The target is a DUF5615 domain-containing protein: MRCLVDAQLPRRMARWFVEMGHDAVHTLDLPLGNRTPDAEIVAVAMREQRVVVTKDDDFVRSFLLSGEPSALLLIATGNISNLELEKIMRINMASIEMALAAHHFVELQRDTLVVHA

The starting antibody Fv, numbered sequentially along its heavy (HC) and light (LC) chains: VH: EVQLVQSGAEVKKPGASVKVSCKASGYDITSSPVHWVRQAPGQGLEWIGGISPKIRATKYRQKFQGRVTMTADTSTSTVYMELSSLRSEDTAVYYCARAQLIISGGTFTFAFAVWGQGTLVTVSS VL: DVQVTQSPSSLSASVGDRVTITCRSSQSVLNINGNNQLSWYLHKPGKAPQLLIYEASNRASGVPDRFSGSGSGTDFTLTISSLQPEDFATYYCMQLQYWPLTFGQGTKVEIK

All structures and binding effects here are computed rather than measured, and may be mistaken.

Does HC I102->P + LC Q97->R make the starting antibody a better binder? No, a worse one by prediction, so the start remains the baseline. LC Q97 hydrogen-bonds to the backbone of target I91, while HC I102 has no stable contact. The variant cannot be placed reliably, leaving the cause open: arginine may disrupt that bond, or proline may distort CDR-H3.

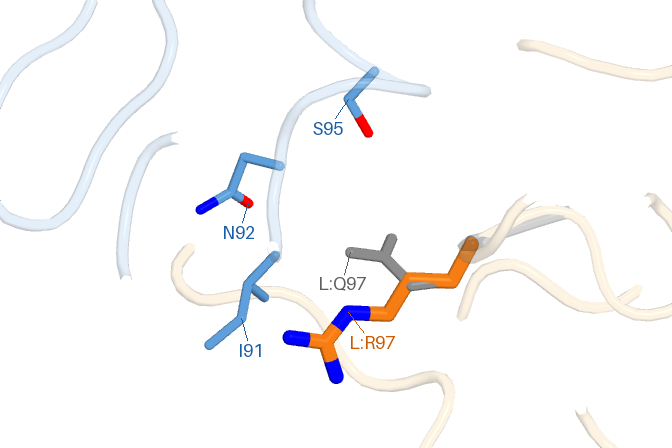
LC Q97->R overlaid on the earlier pose near target I91, N92 and S95, with the old side chain gray, the new orange and the target blue. Each close-up shows one of several predicted models, with close polar atoms joined by dashes; only those that persist from model to model count as bonds in the text.

How does HC K54->R + HC I103->V bind compared with the baseline? It is predicted to bind more tightly, and becomes the baseline. In CDR-H2, HC K54 hydrogen-bonds to target H103's backbone; arginine instead bonds to target H104 and the A101 backbone. HC V103 loses isoleucine's contact with target V115. Arginine's multiple donors plausibly outweigh that loss, though neither edit is tested alone.

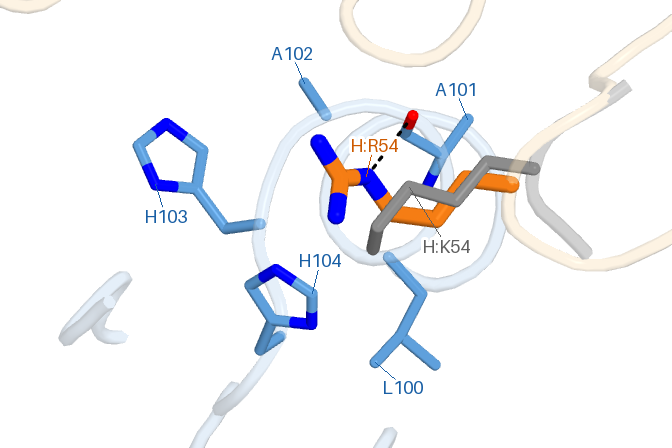
HC K54->R beside target residues L100 through H104.

What impact does HC F108->Y + LC N31->H have on binding strength? Predicted strength falls sharply, and the baseline stands. HC F108 lies against target A99, L113 and V115, while LC N31 grazes target N92 and S95. A hydroxyl may suit that nonpolar patch poorly, or histidine may crowd CDR-L1, but there is no dependable pose to settle it.

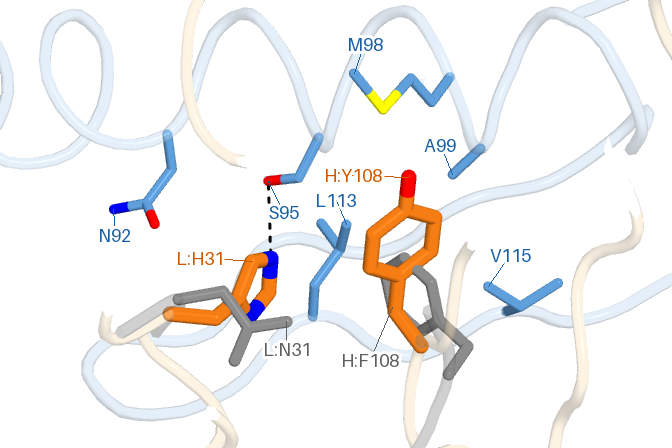
HC F108->Y + LC N31->H with target N92, S95, A99, L113 and V115.

How would HC A57->N + HC G106->H change the interaction? It is expected to strengthen it, and both edits are kept. HC N57 preserves alanine's packing against target M1, and its amide adds a hydrogen bond to that residue's backbone. HC H106 brushes target L113, where glycine had no lasting contact. Either could contribute.

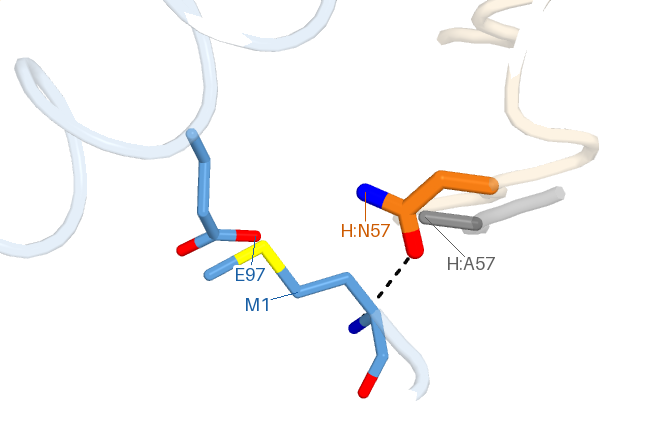
HC A57->N beside target M1 and E97.

Before ordering HC S52->W + LC L96->V, should one expect better or worse binding? Much worse, according to the prediction, so neither edit is kept. HC S52 rests against target A101, and tryptophan also reaches target M98. LC 96 trades a faint contact with target M98 for one with A94. The contacts do not explain so large a drop, though tryptophan may be too bulky here.

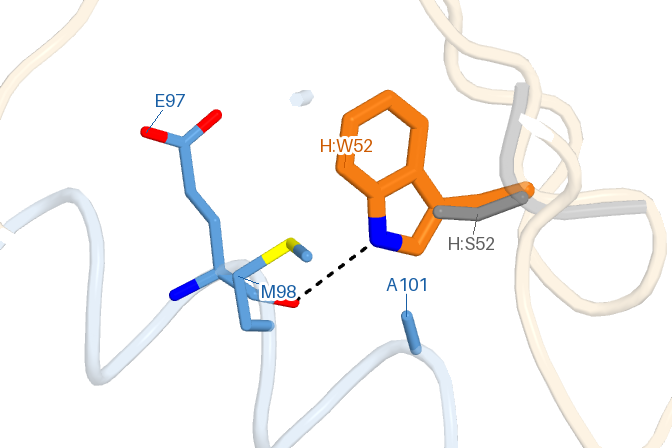
HC S52->W beside target E97, M98 and A101.

Is binding impaired by HC N57->A + HC F108->P? Yes, modelled binding is severely impaired, and the baseline holds. HC A57 cannot make the side-chain hydrogen bond to target M1. HC P108 keeps target L113 and V115 but loses A99, and LC Y98 comes away from target I91. These losses may add up, but the two edits' shares cannot be separated.

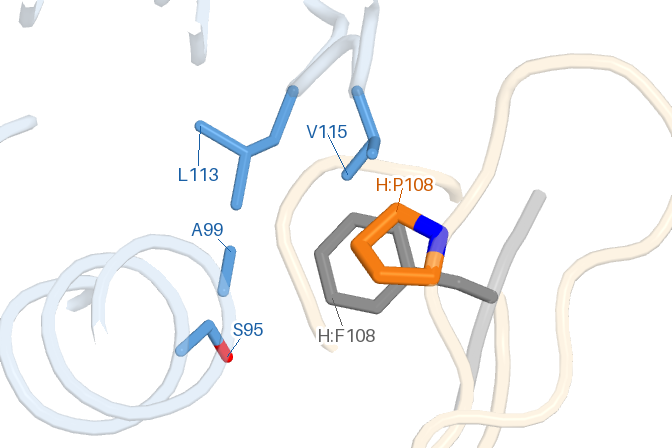
HC F108->P with target S95, A99, L113 and V115.

Does HC S32->T + HC S52->I make a better binder? No, a worse one in the computation, and both edits are dropped. HC T32 loses serine's glancing contact with target A101, while HC I52 retains that target residue and adds E97. A second larger, hydrophobic replacement at HC 52 thus accompanies a decline, suggesting that small, polar serine fits better beside the target helix.

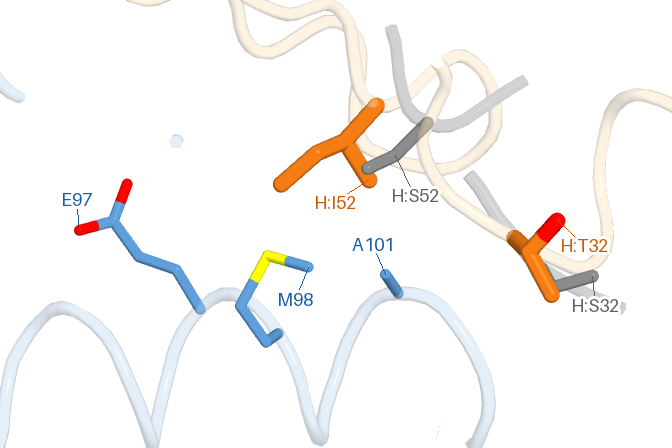
HC S32->T + HC S52->I near target E97, M98 and A101.

How does HC S31->D + HC I55->L + HC I102->L bind relative to the baseline? Predicted binding is tighter, and all three edits carry forward. HC L55 adds target M1 to isoleucine's contacts with L100 and A101, so its different branching may fit this nonpolar surface better. HC 31 still skims target A101 and A102, and HC 102 still lacks a stable contact. Nearby, HC L101 shifts from target A102 to A99. No single edit can be credited.

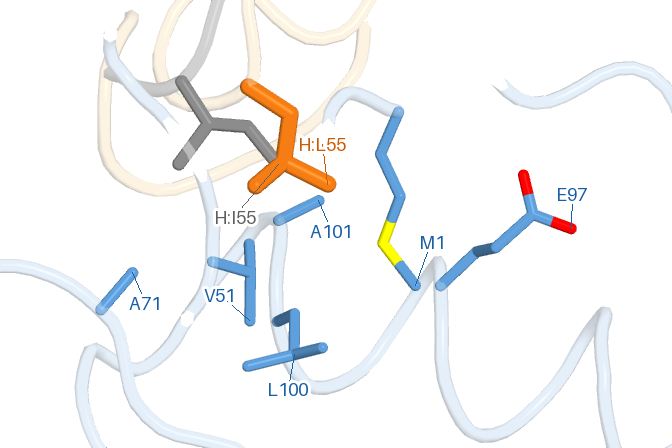
HC I55->L with target M1, V51, L100 and A101.

What does HC R56->G + HC N57->A + LC Q97->Y do to binding strength? Computed strength decreases greatly, so the baseline stays. In the baseline, HC R56 hydrogen-bonds to target Q49, HC N57 lies against target M1, and LC Q97 bonds to target I91's backbone. No trustworthy pose emerges for the variant, but replacing these polar side chains together probably removes useful anchors.

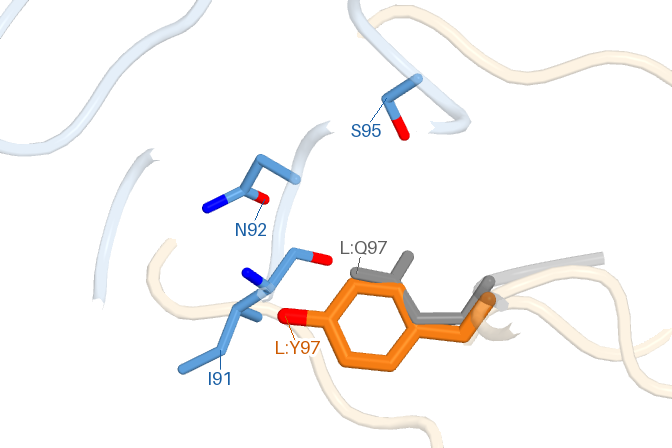
LC Q97->Y overlaid on the earlier pose near target I91, N92 and S95.

How would HC F108->Y + HC F110->Y alter the interaction? It is predicted to weaken it, and the design is set aside. HC Y108 still meets target L113 and V115, while HC Y110 keeps target M98 but loses S95. Elsewhere, LC Q97 gains a hydrogen bond to target S95, but HC K59 loses one to target M20 and LC Y98 leaves target I91. Partly burying hydroxyls against hydrophobic side chains may be the cost.

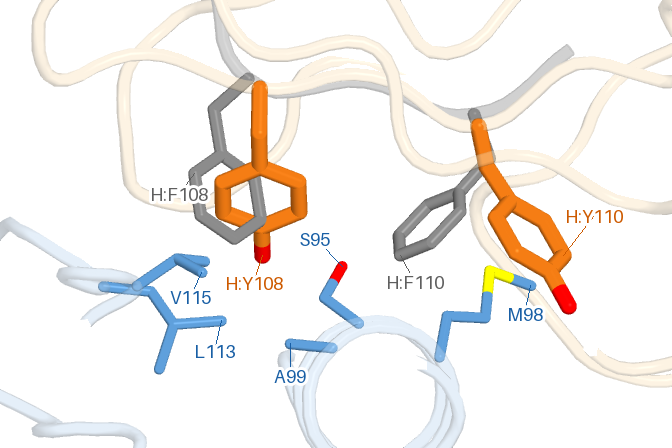
HC F108->Y + HC F110->Y with target S95, M98, A99, L113 and V115.

Would an order for HC P33->M + HC L101->V bring better or worse binding? Better: modelled binding improves, making this the baseline. HC M33 keeps proline's contact with target A101 and extends to M98, while HC V101 meets target A102 instead of A99. HC S32 gains a backbone-to-backbone hydrogen bond with target A101, and HC V103 and HC F108 pick up target V115 and A99, respectively. Together, flexible methionine and compact valine may let the loops settle closer.

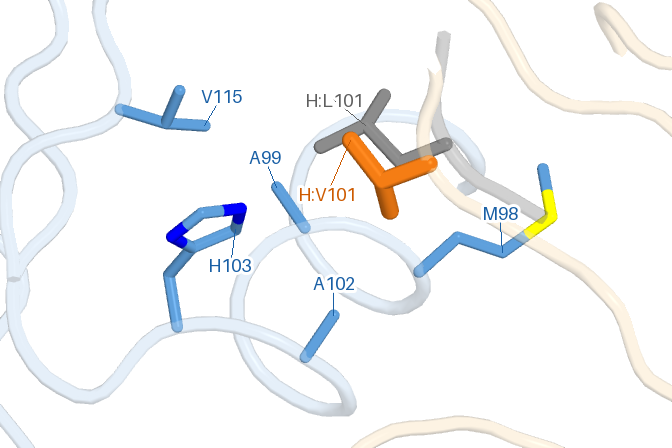
HC L101->V with target A99, A102, H103 and V115.

Is binding impaired by HC N57->W + HC V101->Q? No, it is predicted to be roughly preserved, and the baseline is unchanged. HC W57 exchanges asparagine's hydrogen bonds to target M1 and E97 for packing across M1, H22 and E97. HC Q101 gives up packing against target A102 for a hydrogen bond to H103. HC F110 gains target A102, while HC K59 loses its salt bridge to target E97. Gains and losses seem to cancel.

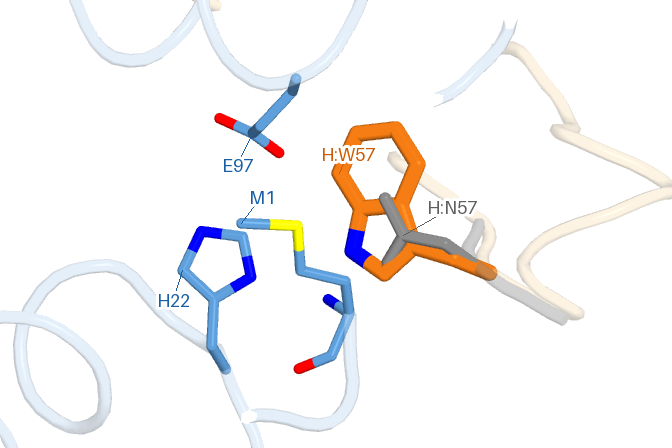
HC N57->W beside target M1, H22 and E97.

Does HC A99->L + HC F108->P make a better binder? Yes, it is predicted to, and both edits are adopted. HC L99 reaches target M98, which alanine did not. HC P108 retains only target V115 from phenylalanine's patch, but HC H106 gains a hydrogen bond to that residue's backbone and HC V103 meets target H103. Proline may reshape CDR-H3 usefully, though its poor showing alongside HC N57->A suggests that it depends on context or that leucine compensates.

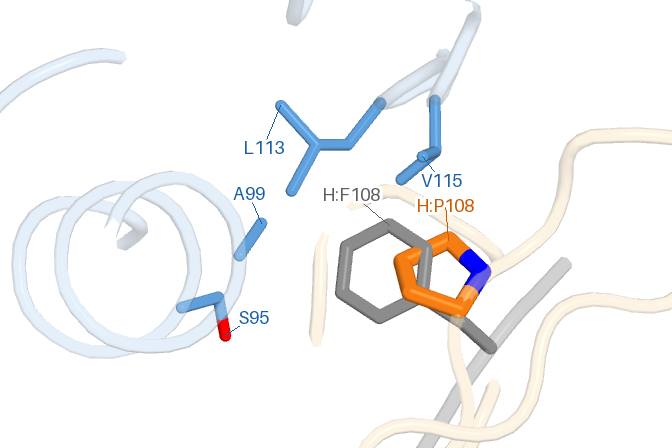
HC F108->P near target S95, A99, L113 and V115.

How does HC L99->F + LC L101->N bind compared with the baseline? It is expected to bind more weakly, and neither edit stays. HC F99 contacts target M98 as leucine does, gaining no new partner, while LC N101 loses leucine's light touch on the same methionine. The ring may crowd this hydrophobic site, or the amide may be too polar for it.

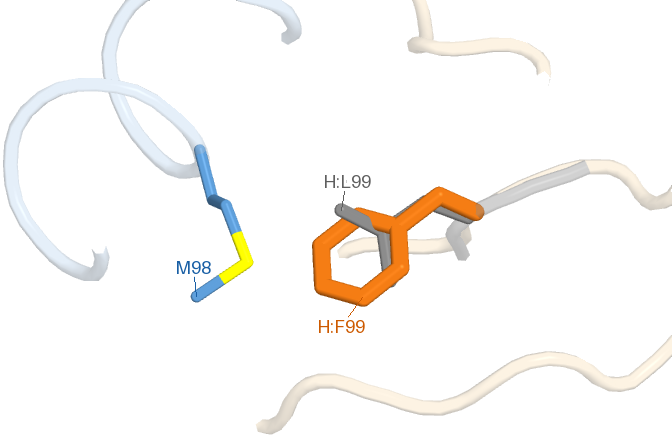
HC L99->F beside target M98.

The best design overall is the baseline formed by HC A99->L + HC F108->P, predicted to bind far better than the start. Its LC is unchanged, and its HC carries S31->D + P33->M + K54->R + I55->L + A57->N + A99->L + L101->V + I102->L + I103->V + G106->H + F108->P.

Its sequence: VH: EVQLVQSGAEVKKPGASVKVSCKASGYDITDSMVHWVRQAPGQGLEWIGGISPRLRNTKYRQKFQGRVTMTADTSTSTVYMELSSLRSEDTAVYYCARLQVLVSGHTPTFAFAVWGQGTLVTVSS VL: DVQVTQSPSSLSASVGDRVTITCRSSQSVLNINGNNQLSWYLHKPGKAPQLLIYEASNRASGVPDRFSGSGSGTDFTLTISSLQPEDFATYYCMQLQYWPLTFGQGTKVEIK

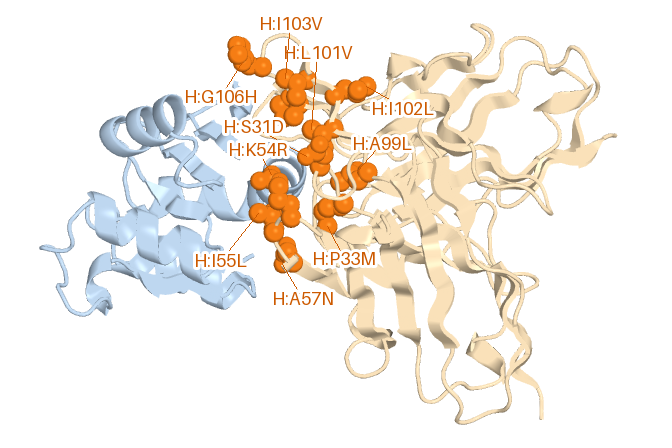
The final complex, with the target pale blue, the binder pale orange and side chains differing from the start as orange spheres.

The predictions favor nonpolar side chains along the target helix from M98 to A102. HC M33, HC L99, HC F110, LC L96 and LC W99 surround target M98, while HC L55 and HC V101 cover the next turn. The target strand from L113 to V115 takes packing from HC V103 and HC P108, and backbone hydrogen bonds from HC H106 and LC N33.

Around this core, they favor polar anchors: HC R54 for target H103 and H104, HC R56 for target Q49, HC K59 for target E97, and LC Q97 for target I91. At target M1, HC 57 appears to benefit from more than alanine offers, whether asparagine's hydrogen bonding or possibly tryptophan's packing.

They argue against bulk at HC 52, tyrosine at HC 108 and HC 110, replacing LC Q97, and pairing a ring at HC 99 with a polar LC 101. Each of these cautions is inferred from edits made in combination.